The starting design is a 113-residue nanobody modelled against a bacterial mitomycin resistance protein. Both chains are numbered sequentially, with no antibody numbering scheme.

Target sequence: MPVAKPESRRLQDLVSVGPAIEAAFHELGIFEVKALIGQDADRLFKRLCQQRRERIDICCRDVFAAAIAQAEDPELPEEARQWWWWSRRRKANQA

Starting nanobody: QVQLQESGGGLVQPGGSLRLSCAASGTDFEYNAMGWYRQAPGKERELVASITASGFRWYAESVEGRFTISRDNVKNTLYLQMNSLKPEDTAMYYCRDSTLGSWGQGTQVTVSS

Backbone model:
């Protein structure tokens, strides 16, 4: 069976993922891009809020969604790498 | 060996519909990100639609609302339903496995009266 190419990206190599988001992933037990594959952005966001015992800006959830999509598709279109693209999708679905 | 075989192309009139299929073999299809690209004569190959293993779908603006990408992980088949076809949709359409970096051979779609 052919296998996927080895993952070479670090978490902060993902667009929209800076040091604060990397720290959030680390708190969730996620230390590498491969670990994002199959994750659910809403579930991760809820876990983070519970672990920190605080309300966190919902844009953090949108960054999680962008990061998961990038982990799952190395050729993800540029616009879907941007957290605000996911923010617009979330708001449109709420309408 | 990964093999991607497209089918379903053809000649249609403006406003018509076609459904493209891409049969995948030699891969763990259900875990891979897949996409449809197209290339018109004299133009660069462009991504039309993509779908991740988890089911997230993306569409180029030029086809959003008219094209639908889907996958059948039991049959290891990727689909592109193309409705309301326009002459500018005329192109060779290619299946791509973005996870493995593999291409199909392409299927021609021609939209003309």
């Amino acid at each position: 069976m052919p296998v996927a190419k080895p993952e070479s990206r670090r978490l902060q190599d993902l667009v929209s993922v800076g040091p604060a988001i990397e720290a959030a992933f680390h708190e969730l037990g996620i230390f590498e891009v491969k670990a994002l594959i199959g994750q659910d952005a809403d579930r991760l966001f809820k876990r983070l809020c519970q672990q920190r015992r605080e309300r966190i800006d919902i844009c953090c959830r949108d960054v999680f969604a962008a990061a998961i999509a990038q982990a799952e598709d190395p050729e993800l279109p540029e616009e879907a790498r941007q957290w605000w693209w996911w923010s617009r999708r979330r708001k449109a679905n709420q309408a | 060996q990964v093999q991607l075989q497209e089918s379903g192309g053809g000649l249609v009139q403006p406003g018509g519909s076609l459904r493209l299929s891409c049969a995948a073999s030699g891969t763990d299809f259900e875990y891979n990100a897949m996409g449809w690209y197209r290339q018109a004569p004299g133009k660069e190959r462009e991504l039309v639609a993509s779908i991740t293993a988890s089911g997230f779908r993306w569409y180029a603006e030029s086809v959003e609302g008219r094209f639908t990408i889907s996958r059948d992980n039991v049959k290891n088949t990727l689909y592109l339903q193309m409705n309301s076809l326009k002459p500018e949709d005329t192109a060779m359409y290619y299946c791509r496995d973005s996870t493995l970096g593999s291409w199909g051979q392409g299927t021609q779609v021609t939209v003309s009266s």

The nanobody sits over an acidic stretch of the target running from E72 to E79. In CDR2, T52 and S54 hydrogen bond to target E72, while F56 rests against target L76, A80, W85 and W86. Binder W58 lies along target P77 and W85 and hydrogen bonds to E79. Target E75 forms a salt bridge with R96 of CDR3 and hydrogen bonds with binder S98 and Y37. Binder A33, L47, V2 and L100 touch target D73, P77, P2 and A4, respectively.

All structures, and all gains, losses and ties in binding, are computational estimates rather than measurements. Each variant is built from and compared with the current lead, initially the starting design.

## R96→K and S98→Y

For the R96→K, S98→Y variant, the interface is predicted to be much weaker, and both mutations are dropped. No reliable pose emerges. Both original side chains engage target E75, so reshaping the cation while crowding its neighbour with a ring may disrupt that anchor.

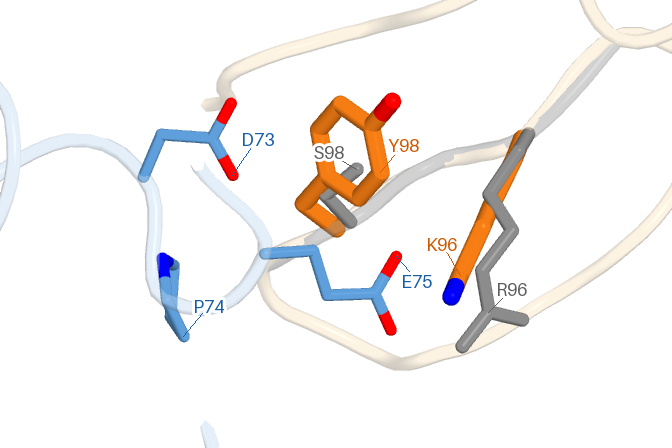
R96→K and S98→Y near target D73, P74 and E75, with the variant laid onto the earlier pose (old side chains gray, new ones orange, target residues blue). The close-ups each come from a single predicted structure, whose polar contacts are dashed; the text follows the consensus of the predictions, so the two can differ.

## S50→R and F56→Q

With S50→R and F56→Q, the binder is expected to bind far less tightly, so the lead stands. Its placement becomes uncertain. Binder S50 only grazes target D73 and P77, and arginine may not fit there, while glutamine puts a polar amide where F56 meets a hydrophobic patch. Either could be responsible.

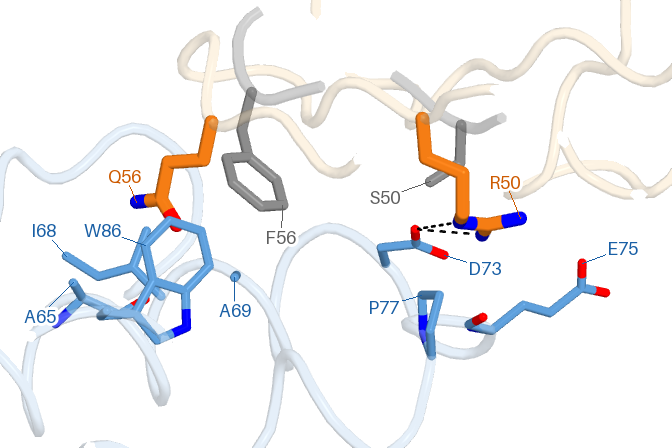
S50→R and F56→Q, shown with target residues including D73, P77 and W86.

## R57→E

The consequence of R57→E is a predicted improvement in binding, and this variant becomes the current lead. Binder R57, in CDR2, has no stable target contact, and E57 only brushes target R89. Removing repulsion from that arginine could help, but the contacts alone do not explain the gain.

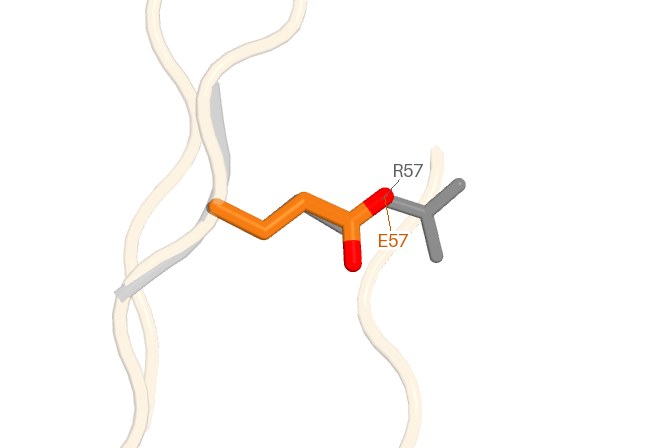
R57→E, with no target residue close enough to be drawn.

## S98→N

The S98→N variant has a weaker modelled interface and is set aside. Serine hydrogen bonds to target E75, whereas asparagine stays against E75 but bonds to D73. This single mutation suggests that a neutral bond to D73 does not make up for the one lost.

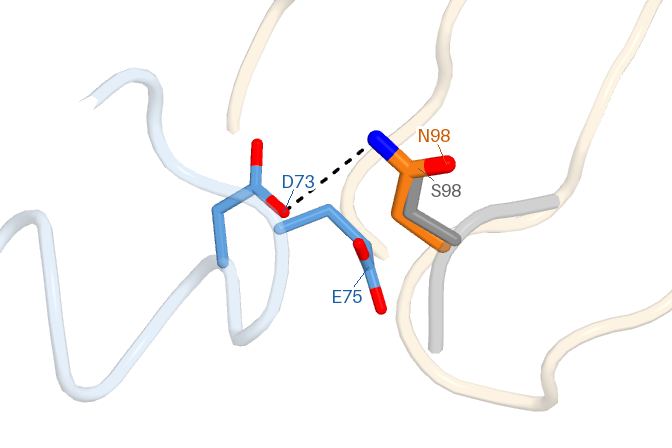
S98→N beside target D73 and E75.

## D28→G and F56→Y

With D28→G and F56→Y, predicted binding falls sharply, and neither is kept. Binder position 28, in CDR1, has no lasting target contact in either form. Y56 retains target W86 but leaves L76, A80, W85 and R89 for A65, I68 and a hydrogen bond to the A41 backbone. The added hydroxyl may draw the ring out of its preferred seat.

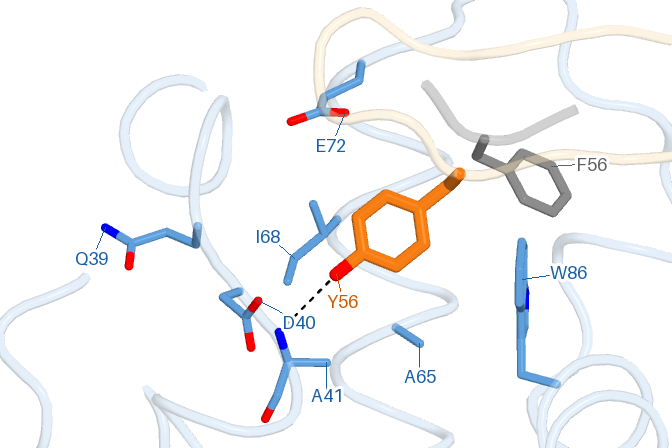
F56→Y among target A41, A65, I68 and W86.

## G26→N and L100→T

After G26→N and L100→T, computed binding holds about level, and the lead is unchanged. Binder position 26 skims target P2 both before and after. L100 rests on target A4, while the smaller threonine only grazes V3, A4 and K5. These contacts with the target's N-terminus appear to matter little.

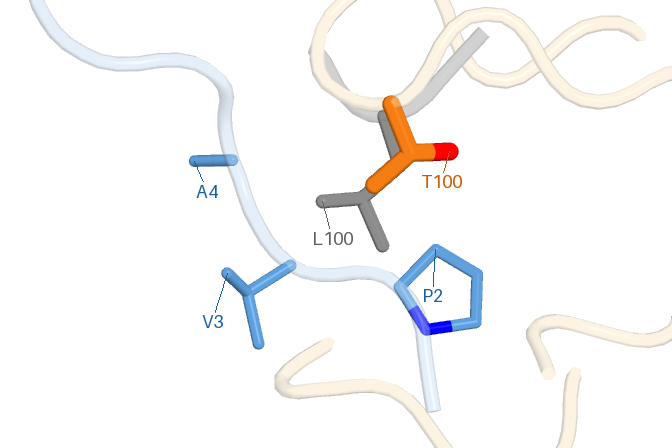
L100→T near target P2, V3 and A4.

## S98→K and T99→H

For the S98→K, T99→H variant, the interface is predicted to be stronger, and both mutations enter the lead. K98 replaces the serine's hydrogen bond with one to the target E75 backbone, lies against D73 and E75, and forms a salt bridge with D73. A flexible cation plausibly suits this acidic loop. H99 settles on target P74, whereas threonine hardly reached A4 and E72. Either mutation may supply the gain, which comes despite binder T52 losing its bond to target E72 and F56 losing contact with target A80.

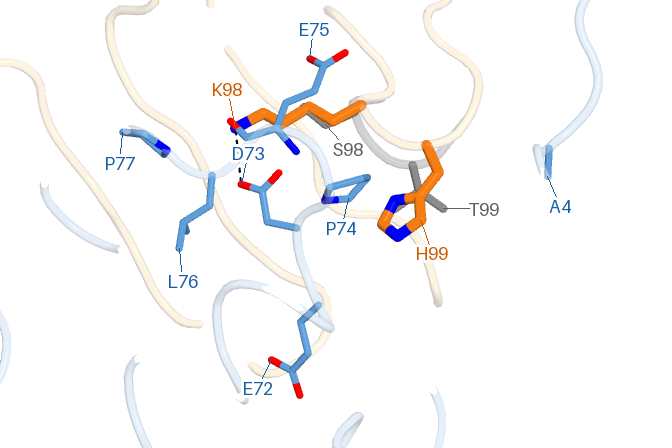
S98→K and T99→H along target E72, D73, P74 and E75.

## S54→P and W58→L

With S54→P and W58→L, much looser binding is expected, and the pair is discarded. The binder has no dependable pose. Proline lacks the hydroxyl that bonds to target E72 and constrains CDR2. Leucine can neither bond to target E79 nor offer tryptophan's broad face to P77 and W85.

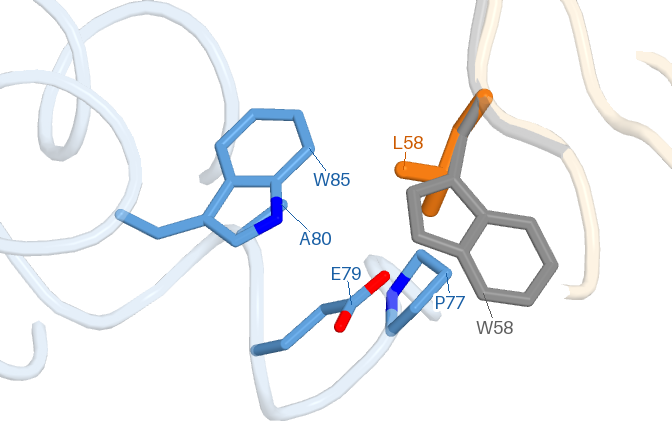
W58→L near target P77, E79 and W85, with the variant laid onto the earlier pose.

## T52→S and S54→M

Together, T52→S and S54→M greatly worsen predicted binding and are not retained. No clear binding mode remains. Both positions face target E72: serine removes a methyl group from the side chain resting on it, and methionine removes a hydrogen bond donor. The carboxylate may be left poorly accommodated.

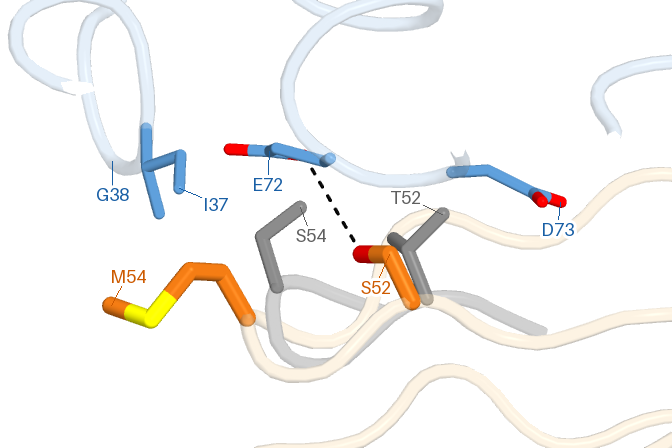
T52→S and S54→M near target I37, G38, E72 and D73.

## F56→G and K98→R

The F56→G, K98→R variant has a far poorer computed interface, leaving the lead in place. Its pose is unresolved. Glycine removes the ring that meets target W85 and W86. Arginine keeps the positive charge, but its broader head may not reproduce lysine's fit against target D73 and E75.

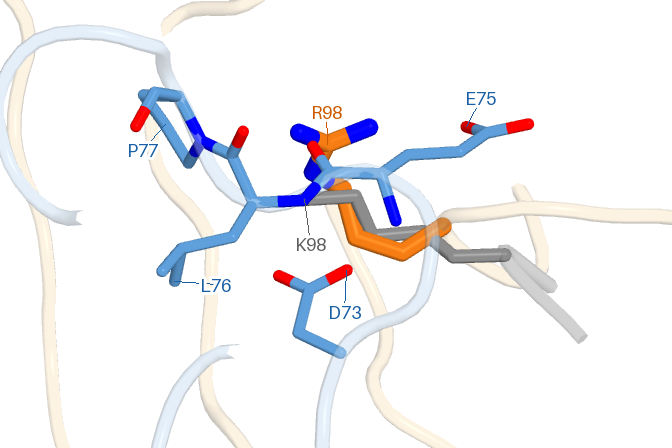
K98→R beside target D73 and E75, with the variant laid onto the earlier pose.

## A33→W and S102→E

With A33→W and S102→E, the binder is expected to hold much less tightly, and neither mutation is adopted. The model cannot place it reliably. Binder A33 sits directly against target D73, probably leaving little room for an indole. S102, in CDR3, has no regular target contact, though added negative charge could also be unhelpful.

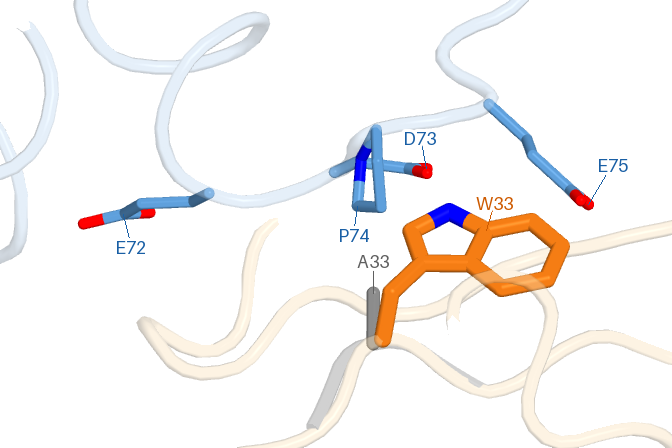
A33→W near target E72 to E75, with the variant laid onto the earlier pose.

## A53→R

A53→R leaves predicted binding essentially unchanged and is not carried forward. Alanine has no consistent contact from this CDR2 position, while arginine reaches target I37. Binder T52 and the S54 backbone also gain hydrogen bonds to target E72, and F56 regains target A80. These additional contacts bring no evident benefit.

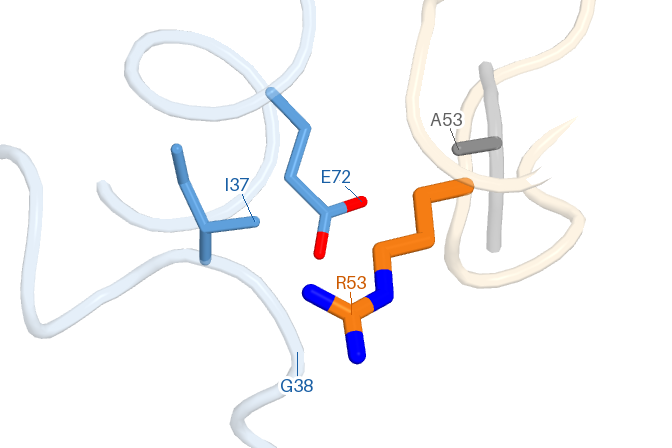
A53→R beside target I37, G38 and E72.

## T52→L and K98→H

For the T52→L, K98→H variant, the modelled interface is considerably weaker, and the lead stays. L52 contacts target A69 and D73 in place of E72. H98 still lies against target D73 and E75, but a hydrogen bond to D73 replaces both the salt bridge and the E75 backbone bond. A shorter, mostly neutral side chain probably serves this loop less well, although L52 may share the cost.

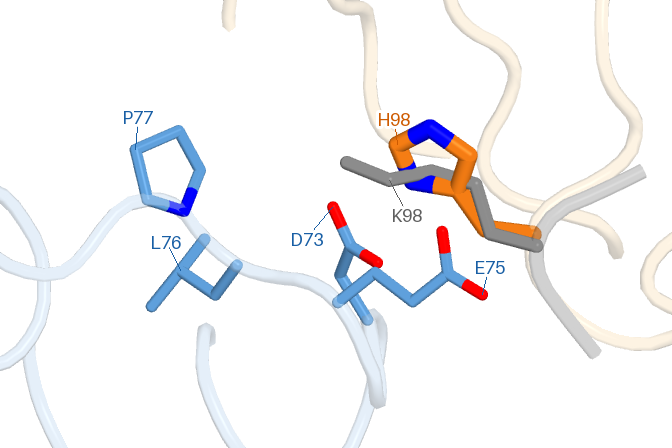
K98→H beside target D73 and E75.

## A33→K and F56→V

With A33→K and F56→V, expected binding drops steeply, and the variant is abandoned. The binder adopts a different pose, in which K33 forms a salt bridge with target E72 rather than resting on D73, and V56 meets target D73 rather than W85 and W86. The new charge pair apparently cannot compensate for the lost arrangement.

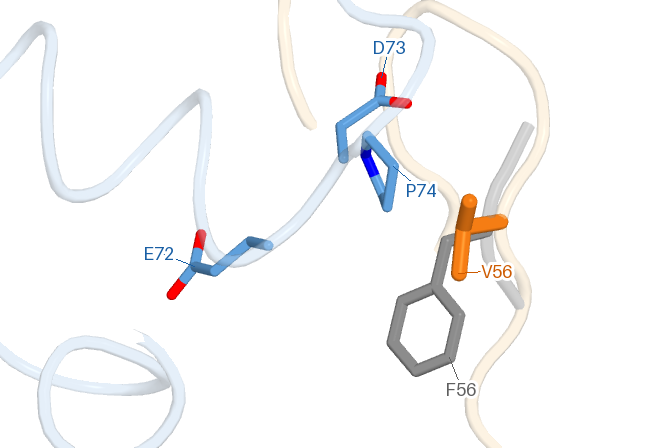
F56→V near target E72, D73 and P74, with the old binder laid onto the new pose.

## F56→L and K98→N

The combination of F56→L and K98→N substantially worsens predicted binding and is not kept. L56 retains target W86 but trades W85 for I68 and A69, suggesting that hydrophobicity alone may not replace the ring. N98 hydrogen bonds to target D73 and touches E75, without the salt bridge or backbone bond. Binder T52 recovers its bond to target E72, to no net advantage.

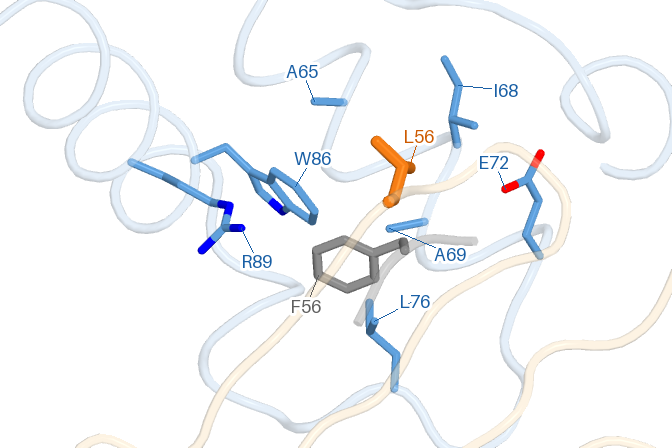
F56→L among target I68, A69 and W86.

## T52→I and K98→R

The T52→I, K98→R variant is predicted to form a much weaker interface, so the lead persists. No trustworthy pose is found. Isoleucine removes the hydroxyl beside target E72, and arginine alters the group bridging target D73 and E75. Both variants containing R98 lack a settled pose, though each carries a second mutation.

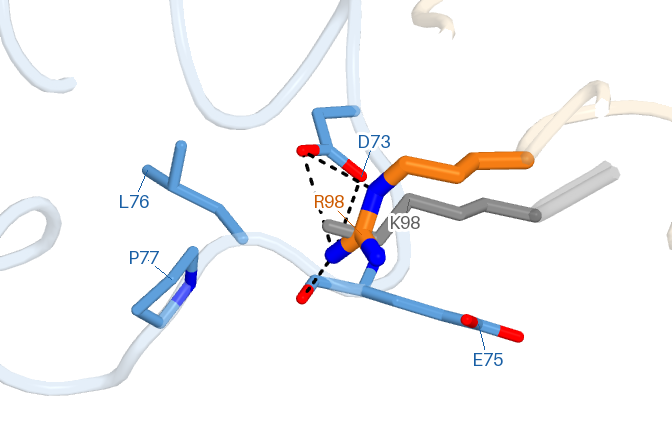
K98→R beside target D73, E75, L76 and P77.

## T52→I and H99→I

With T52→I and H99→I, the binder is expected to bind less tightly, and both are dropped. I52 spreads over target A69, E72 and D73, and I99 keeps the contact with target P74. Binder A53 and the S54 backbone engage target E72 and F56 regains target A80, but K98 loses its hold on target E75, which may explain the decline. Because a pose survives with I52 here, R98 looks the likelier source of the previous variant's disruption.

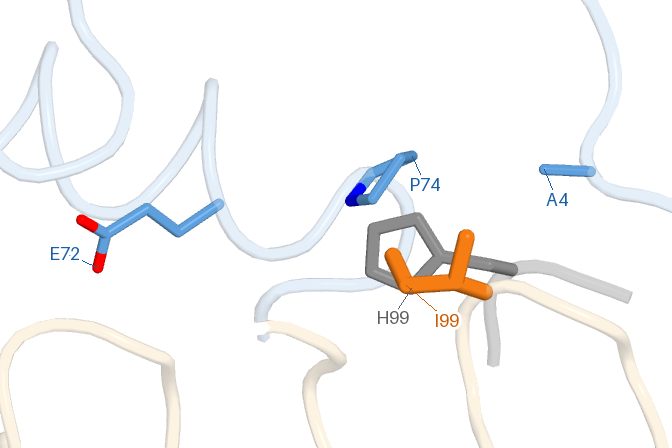
H99→I near target A4, E72 and P74.

## A53→Y and L100→N

A53→Y and L100→N together improve predicted binding, and this variant becomes the lead. Y53 lays its ring against target I37, G38 and E72, where alanine had no stable contact. N100 only brushes target V3 and A4, loosening leucine's contact with A4. Binder T52 and the S54 backbone gain bonds to target E72, and F56 regains target A80. A53→R produced those same neighbouring changes without benefit, so the ring's own packing is a plausible contributor, although it is not tested alone.

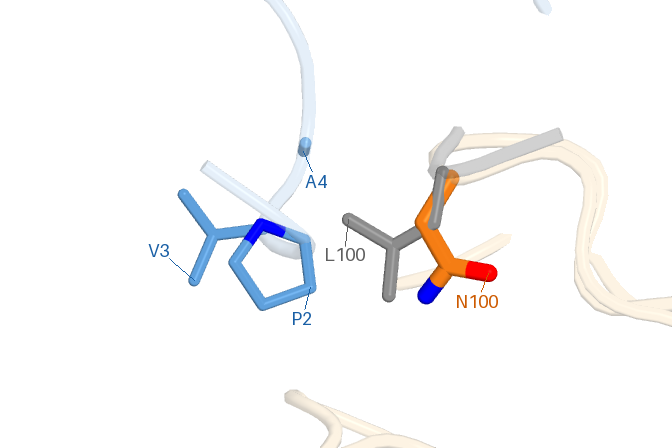
L100→N near target P2, V3 and A4.

## S54→A and F56→Y

For the S54→A, F56→Y variant, the computed interface is far weaker, and the lead is retained. A54 keeps the backbone bond to target E72 but loses the side-chain bond. Y56 again shifts toward target A41, A65 and I68, preserving only W86 of its former partners. The binder's Y53 backbone gains a bond to target E72, while K98 loses its bond to the target E75 backbone. The same ring displacement in both Y56 variants points toward the hydroxyl as a liability.

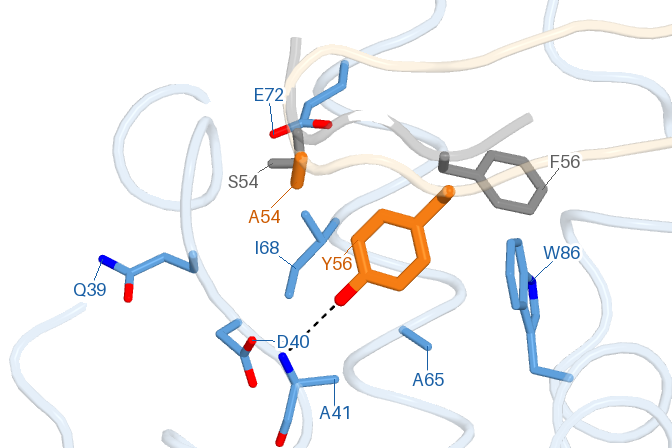
F56→Y and S54→A among target A41, A65, I68, E72 and W86.

## The resulting design and the target's preferences

The best design overall carries A53→Y, R57→E, S98→K, T99→H and L100→N. It is predicted to bind far better than the starting nanobody, with a confidently modelled interface in which H99 also hydrogen bonds to the target E72 backbone.

Final sequence: QVQLQESGGGLVQPGGSLRLSCAASGTDFEYNAMGWYRQAPGKERELVASITYSGFEWYAESVEGRFTISRDNVKNTLYLQMNSLKPEDTAMYYCRDKHNGSWGQGTQVTVSS

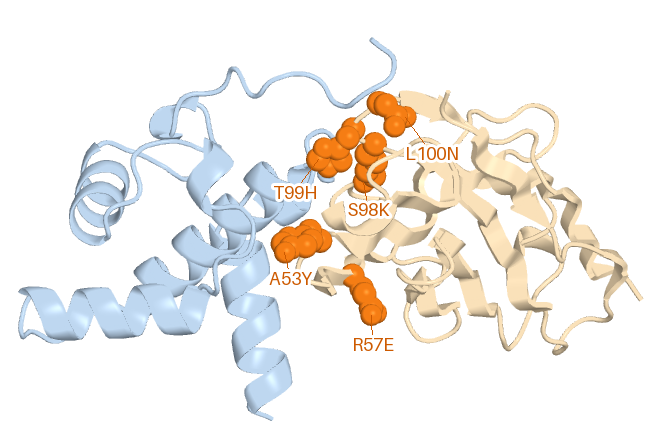
The whole final complex, with the target in pale blue, the binder in pale orange and side chains that differ from the start as orange spheres.

The predictions favor a binder that meets the target's acidic loop with well-fitted cations: R96 for target E75, and K98 for target D73 and the E75 backbone. Beside them, H99 covers target P74. Target E72 appears best served by small hydroxyl side chains at binder positions 52 and 54, with Y53 extending the contact to target I37 and G38.

On the neighbouring hydrophobic surface, the predictions favor F56 against target L76, A80, W85, W86 and R89, and W58 across target P77, E79 and W85. Every variant replacing either ring is predicted to bind much worse, even with tyrosine at 56, though each includes another mutation. Glutamate is preferred to arginine at binder position 57, and the peripheral positions 26 and 100 seem tolerant.

The changes to avoid, mostly inferred from paired mutations, are replacing those aromatic rings, enlarging binder A33 or S50, removing the hydroxyls facing target E72, and exchanging K98 for a neutral residue or even arginine.